Client: The target is a DUF192 domain-containing protein from a Phycisphaerae bacterium: MYRATILVTLWLSMFLLPAGCQEPDKVQRLPTLQMQIGNKNFTLEVADTEQAQQAGLMFRDSMPADHGMIFVFDKAEVQGFWMKNTRIPLDIIYVAPDGIVVAIKPMQPFDLRSTSSDKPAQYAIELNQGAAAACGLKKGDKLTIPAPPKKGPASTQSR

My starting nanobody, numbered sequentially along the chain: QVQLQESGGGLVQAGGSLRLSCTVSGRTFGIYSIGWFRQAAGKGREFVAAMDLREGIAYHTDSVKGRFTISKDSAKNTMYLQMNSLKPEDTAVYYCAHADKDERSLSASKFINWGQGTQVTVSS

The two are predicted to dock like this:
Amino acid sequence: MYRATILVTLWLSMFLLPAGCQEPDKVQRLPTLQMQIGNKNFTLEVADTEQAQQAGLMFRDSMPADHGMIFVFDKAEVQGFWMKNTRIPLDIIYVAPDGIVVAIKPMQPFDLRSTSSDKPAQYAIELNQGAAAACGLKKGDKLTIPAPPKKGPASTQSR
Amino acid sequence: QVQLQESGGGLVQAGGSLRLSCTVSGRTFGIYSIGWFRQAAGKGREFVAAMDLREGIAYHTDSVKGRFTISKDSAKNTMYLQMNSLKPEDTAVYYCAHADKDERSLSASKFINWGQGTQVTVSS
């Protein structure tokens, strides 16, 4: 009765990827918008595609103090961010569709714990850790999220 | 297609334990992770735990770390969620689901196929 052995082998072989040995060493750069958060203006890269949201700020060693990333999801859901392959210590700011900040939480480099939004969020903003407090942002504040940038025809990357 | 079937839900008193099972079948090419979500009454689905099947690395949401453990039995094509020290706020329908790629967000919309769910009720 070796069908279980065959199933184990088939299972393992179907889930084993070729030895690529490392995550893709790709640092993406995305179109930006300007946005006031608390009492300070930030330049945020816009992650509004699946590919952009997959990578986020992975593999970056640093970013300017007034930079960050805004993830724009298709709908509000309870979000859970983790720090796999993410080297920059971050604050995550979860924002409801109406612009209300529902959670602000720190995230440590490489932490595989999922940091929950606790409530549905349609946006997630990542800043350098400490930036949210330094600019005076608090849970319950309302952010004015700029209109989404227009998709240009020159933006030919995977959608 | 990938098919996921949960079992092991039920009623348990606070402080008790349950083990949920997710049996995986069908065409399983390209599965990156298999994991668990839960949905309490009137709430959205929220991430609980998952395992990267390539490296066997487990991930958990903060609220269940130290209490819930995800594991696999490759001979049976089954993922387990061992739930210990259960609290009334763990009461929910628990869903097994899979994702095909690594994501910064572990939200329900990033997971592709879902089981039908199993009810876990934790009484005080």
């Amino acid at each position: 009765m070796y069908r279980a052995t065959i199933l184990v082998t088939l299972w393992l072989s179907m889930f084993l990827l070729p030895a690529g040995c490392q995550e893709p060493d790709k640092v993406q750069r995305l179109p930006t918008l300007q946005m006031q958060i608390g009492n300070k203006n930030f330049t945020l890269e816009v992650a509004d595609t699946e590919q952009a949201q997959q990578a986020g700020l992975m593999f970056r060693d640093s970013m300017p103090a007034d930079h960050g990333m805004i993830f724009v999801f298709d709908k509000a859901e309870v979000q859970g961010f983790w720090m796999k392959n993410t080297r920059i210590p971050l604050d995550i700011i979860y924002v409801a569709p109406d612009g209300i900040v529902v959670a602000i939480k720190p995230m440590q480099p490489f932490d595989l714990r999922s940091t929950s939004s606790d409530k549905p969020a349609q946006y997630a903003i990542e800043l350098n850790q400490g930036a949210a407090a330094a600019c005076g942002l608090k849970k319950g504040d309302k952010l004015t999220i700029p209109a989404p940038p227009k998709k240009g025809p020159a933006s030919t990357q995977s959608r | 297609q990938v098919q996921l079937q949960e079992s092991g839900g039920g009623l348990v008193q606070a402080g008790g334990s349950l083990r949920l099972s997710c049996t995986v079948s069908g065409r399983t090419f390209g599965i990156y992770s298999i994991g668990w979500f839960r949905q309490a009454a009137g709430k959205g689905r929220e991430f609980v735990a998952a395992m990267d099947l390539r490296e066997g690395i487990a991930y958990h949401t903060d609220s269940v770390k130290g209490r819930f453990t995800i594991s696999k039995d490759s001979a049976k094509n089954t993922m387990y969620l061992q739930m210990n020290s259960l609290k009334p706020e763990d009461t929910a329908v628990y869903y097994c689901a899979h994702a095909d790629k690594d994501e910064r967000s572990l939200s329900a919309s990033k997971f592709i196929n879902w089981g039908q769910g199993t009810q876990v009720t934790v009484s005080s």

Consultant: Every structure and outcome here is computed, not measured.

Client: How does the mutant with R54L, D102Q and L106Y stack up against the start?

Consultant: Far behind in predicted binding, with no reliable pose. In the starting CDR3, D102 forms a salt bridge with target K84, and L106 rests against target W82. R54, in CDR2, has no steady contact. Losing the bridge could hurt, but no single change can be blamed.

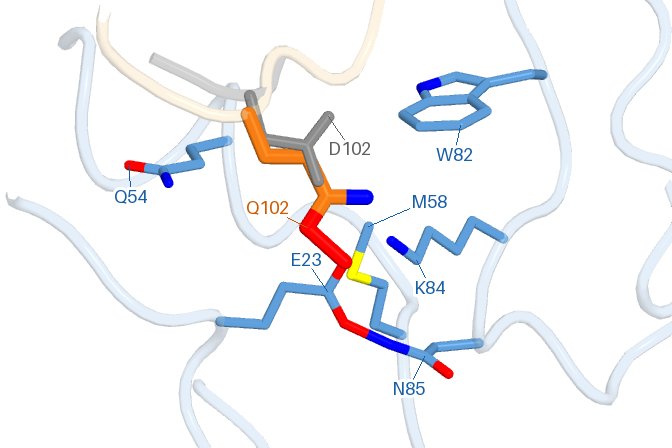
D102Q near target Q54, W82 and K84, with the old side chain gray, the new one orange and target residues blue. Only one of the repeated predictions is pictured each time, with dashes for its possible hydrogen bonds; the description keeps to bonds found in a majority of the models.

Client: Would you keep S105R or drop it?

Consultant: Drop it; predicted binding suffers greatly. This CDR3 serine sits against target F73 and F81 and hydrogen-bonds to Q79. Arginine retains those contacts and adds a salt bridge to target E77, but binder S107 loses its bond to E77 and R104 leaves target F71. The long side chain may disturb its neighbours.

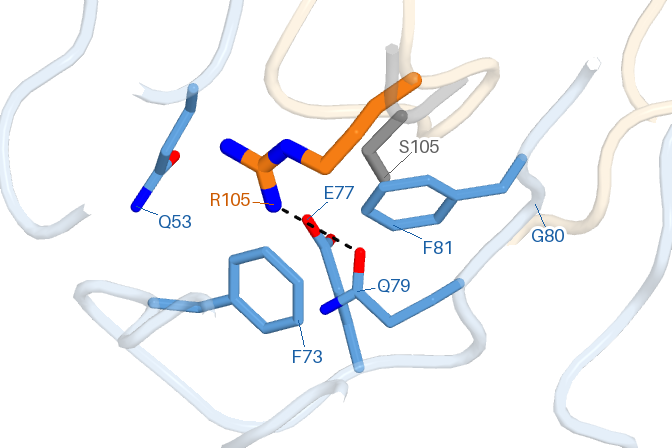
S105R among target F73, E77, Q79 and F81.

Client: Which way does S109H shift affinity?

Consultant: Sharply downward, the prediction says. Histidine preserves this CDR3 serine's hydrogen bonds to target E77 and adds packing against F73 and E77. The contacts don't explain the drop.

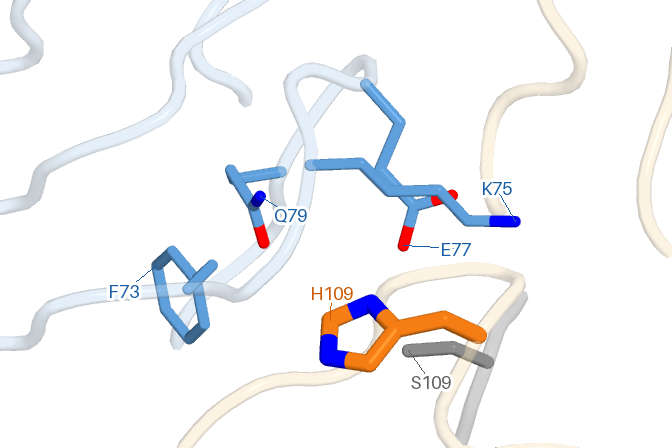
S109H beside target F73 and E77.

Client: Would you expect F29L, K101Q and A108Y together to weaken binding?

Consultant: Yes, much weaker binding is expected, and the pose becomes uncertain. In CDR3, K101 gives up a salt bridge with target E50, and a bulky ring replaces A108, which only grazes target E77. F29, in CDR1, has no stable contact to lose. Their effects can't be separated.

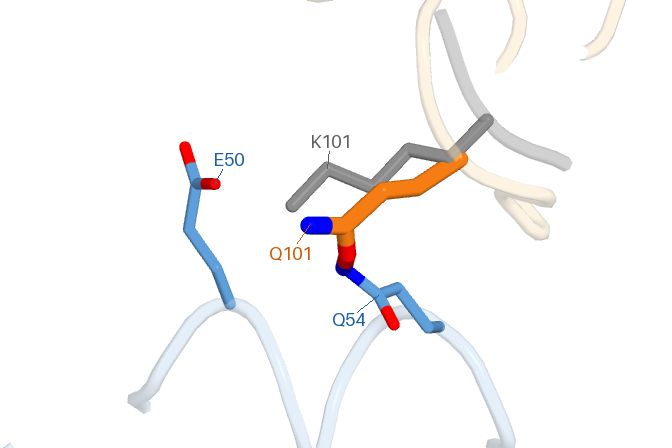
K101Q near target E50 and Q54.

Client: I57Y: keep or toss?

Consultant: Keep; predicted binding improves, making this the incumbent, our best so far. The CDR2 isoleucine just brushes target L112. Tyrosine lies against both L112 and W82 and hydrogen-bonds to target K84, while binder Y32 loses its bond to that lysine. A ring with a polar tip seems to suit a hydrophobic patch bordered by a charge.

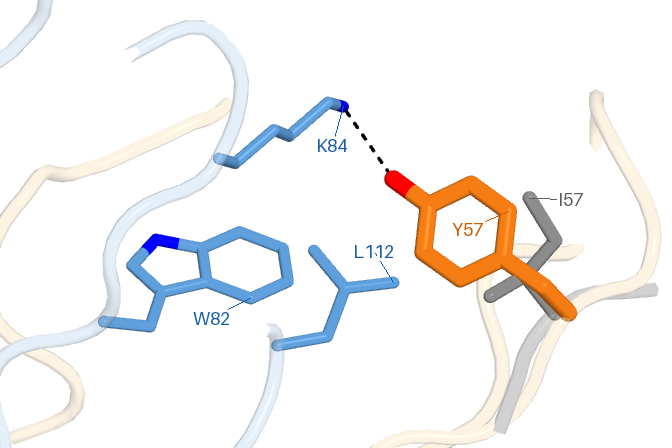
I57Y with target W82, K84 and L112.

Client: Good or bad for binding: S105M?

Consultant: Very bad, as modelled. Methionine extends the packing to target Q53 and F71 but gives up serine's hydrogen bonds to Q79 and the G80 backbone. Binder R104 also loses contact with target F71 and its backbone bond to Q53, so the extra bulk may compete with it.

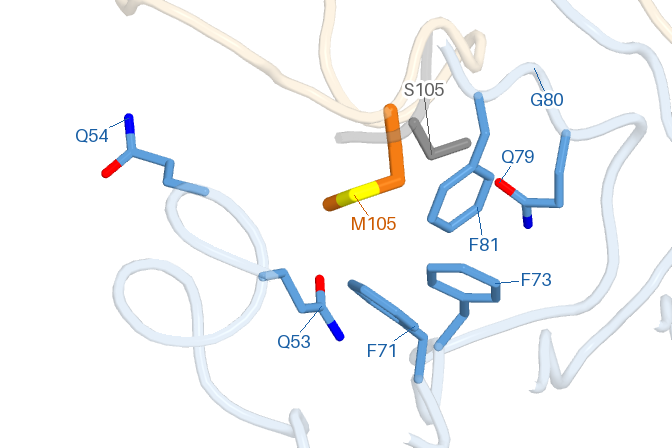
S105M among target Q53, F71, F73, Q79 and F81.

Client: How does S105N compare with the incumbent?

Consultant: Far behind it in predicted binding. Asparagine still meets target F73, F81 and Q79, but the bond to G80 goes, as does binder R104's backbone bond to target Q53. These modest differences don't clearly account for so large a fall.

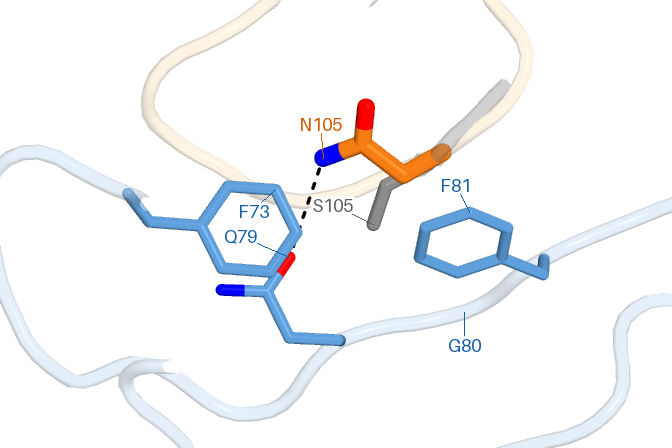
S105N beside target F73, Q79, G80 and F81.

Client: Would you keep Y57A or drop it?

Consultant: Drop it; computed binding suffers badly. Alanine makes no lasting contact with target W82, L112 or K84. Binder Y32 regains its bond to K84, apparently without compensating, which supports the value of tyrosine's reach.

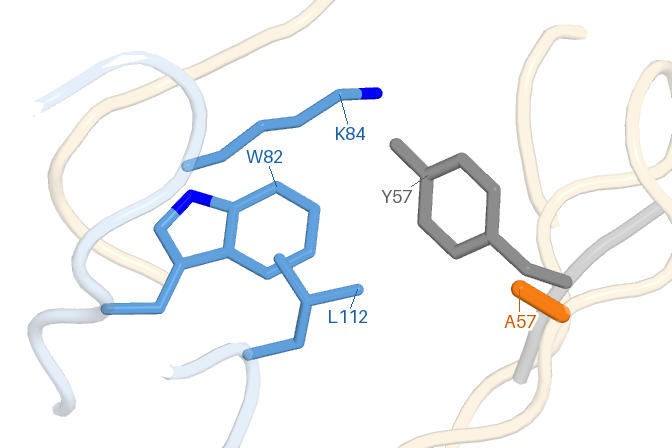
Y57A facing target W82, K84 and L112.

Client: Predict the direction in which E103S shifts affinity.

Consultant: Upward; affinity is predicted to rise, and this mutant becomes the incumbent, retaining Y57. The CDR3 glutamate lies close to target E50, another negative charge. Serine probably relieves that repulsion while preserving the backbone hydrogen bond to target W82.

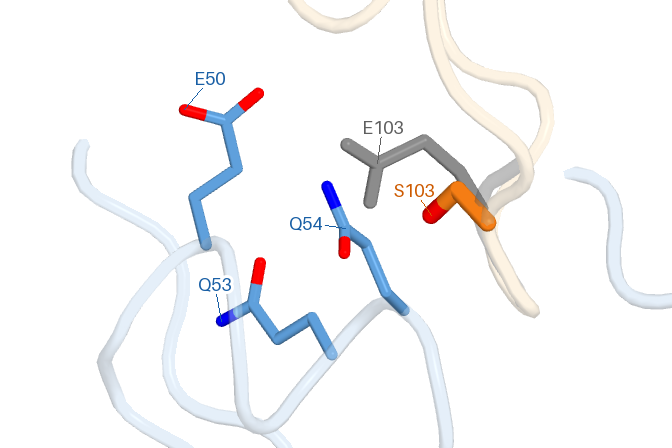
E103S near target E50, Q53 and Q54.

Client: Would you anticipate weaker binding from L106Q?

Consultant: No, comparable binding is predicted, so the incumbent stays. Glutamine maintains leucine's backbone pairing with target G80 and its contact with W82. It trades packing on G80 for a hydrogen bond to target S114, seemingly an even exchange.

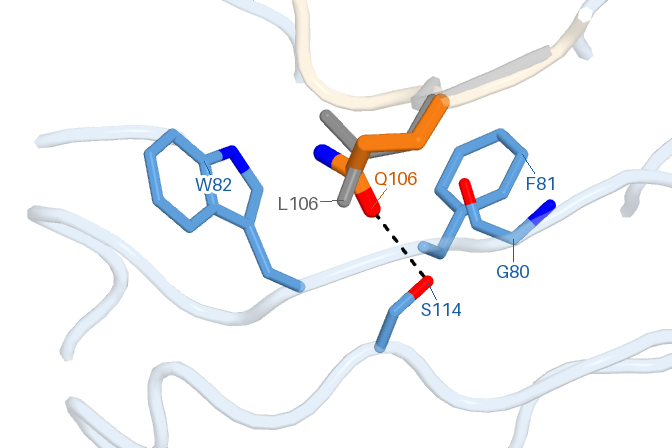
L106Q among target G80, W82 and S114.

Client: Y59L, D102N and R104F together: keep or toss?

Consultant: Toss; predicted binding is far worse, with no dependable pose. In the incumbent, Y59 of CDR2 covers target W82 and L112, and D102 pairs with target K84. R104 lies against target M58, F71 and F81 and forms a salt bridge with E126. Neutral replacements can form neither bridge, though each change's share is unknown.

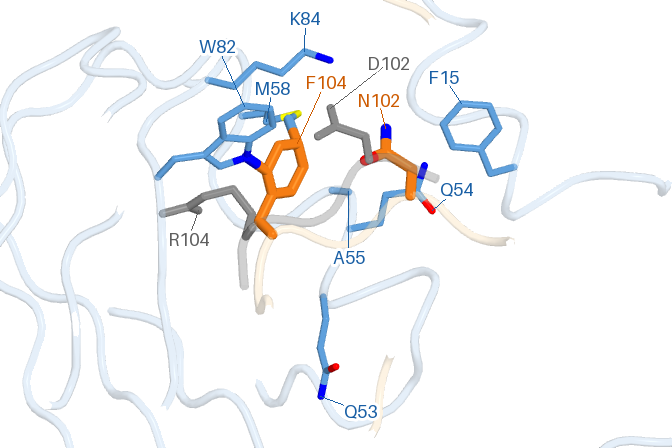
R104F and D102N near target Q54, M58, W82 and K84.

Client: Good or bad for binding: S107R?

Consultant: Bad, by the prediction. This CDR3 serine hydrogen-bonds to target E77. Arginine makes a salt bridge there and reaches target Q53, F73 and Q79. However, binder K110 loses its bond to Q53, and Y57 and Y59 lose some packing on the target. The local gain may come at the expense of the wider fit.

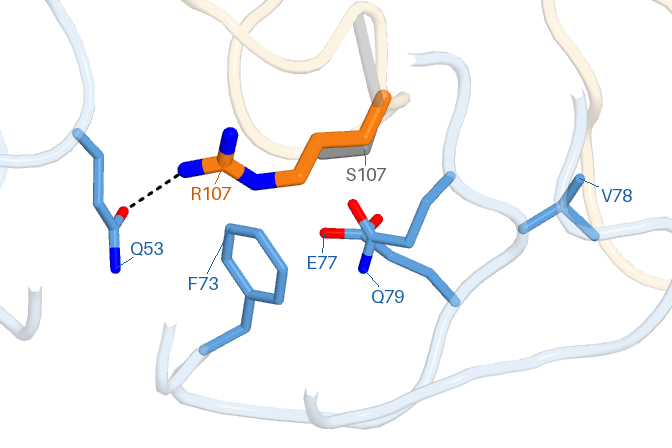
S107R among target Q53, F73, E77 and Q79.

Client: Where does S105A stand against the incumbent?

Consultant: Roughly level in predicted binding, so serine stays. Alanine still nestles against target F73 and F81. It cannot hydrogen-bond to target Q79, but binder S107 picks that up, suggesting the serine hydroxyl is dispensable.

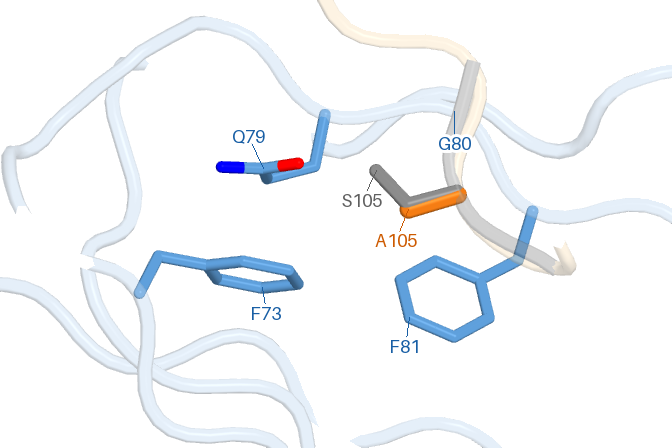
S105A beside target F73, Q79 and F81.

Client: Would you keep S103Y or drop it?

Consultant: Either way; predicted binding hardly shifts, and the incumbent stands. Tyrosine retains the backbone bond to target W82, hydrogen-bonds to E50 and lies along Q53 and Q54. Since small and large neutral residues fare alike, shedding the negative charge seems to matter more than adding contacts.

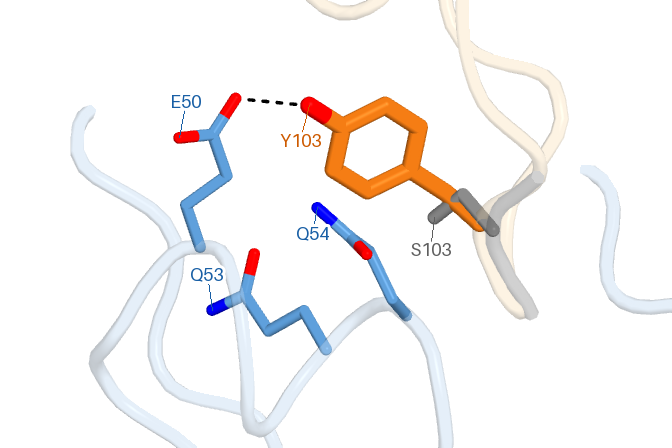
S103Y against target E50, Q53 and Q54.

Client: Which way do S103Y, S105N and L106Q together shift affinity?

Consultant: Upward in the prediction, giving a new incumbent. Y103 adds its contacts with target E50, Q53 and Q54, and N105 holds serine's contacts with target F73, F81 and Q79. Q106 bonds to target S114 but leaves W82, which binder D102 now touches. Binder Y32 and D52 lose their links to target K84.

Separately, S103Y and L106Q are level, and S105N is far worse in the earlier design with E103. The gain appears to depend on context, and no single change earns the credit.

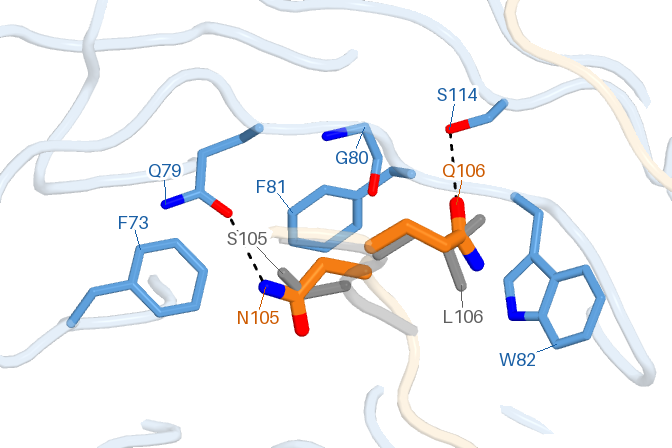
S105N and L106Q with target F73, Q79, G80, F81, W82 and S114.

Client: Which design is best overall?

Consultant: That last mutant, predicted to bind far better than the start, with a confidently modelled interface. It carries I57Y, E103Y, S105N and L106Q: QVQLQESGGGLVQAGGSLRLSCTVSGRTFGIYSIGWFRQAAGKGREFVAAMDLREGYAYHTDSVKGRFTISKDSAKNTMYLQMNSLKPEDTAVYYCAHADKDYRNQSASKFINWGQGTQVTVSS

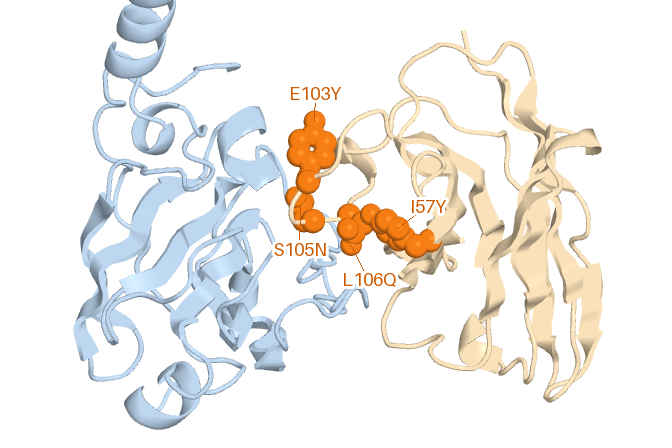
The final complex, with the target pale blue, the binder pale orange and the changed side chains as orange spheres.

Client: What does this target want from a binder?

Consultant: The predictions favor tyrosine at binder 57, joining Y59 over target W82 and L112 and reaching K84. They favor a neutral residue at 103, near target E50, and small polar serines at 107 and 109, facing target E77. Position 105 accepts serine or alanine, with asparagine favored only alongside Y103 and Q106. Position 106 takes leucine or glutamine, its backbone pairing with target G80.

The best model also retains salt bridges from binder D102 to target K84 and from R104 to E126, plus backbone bonds from framework H60 and D62 to target S114. None is tested in isolation.

Avoid alanine at 57, glutamate at 103, arginine or methionine at 105, arginine at 107 and histidine at 109. Around the target's F73 and E77, bulkier side chains repeatedly add contacts yet lower predicted binding.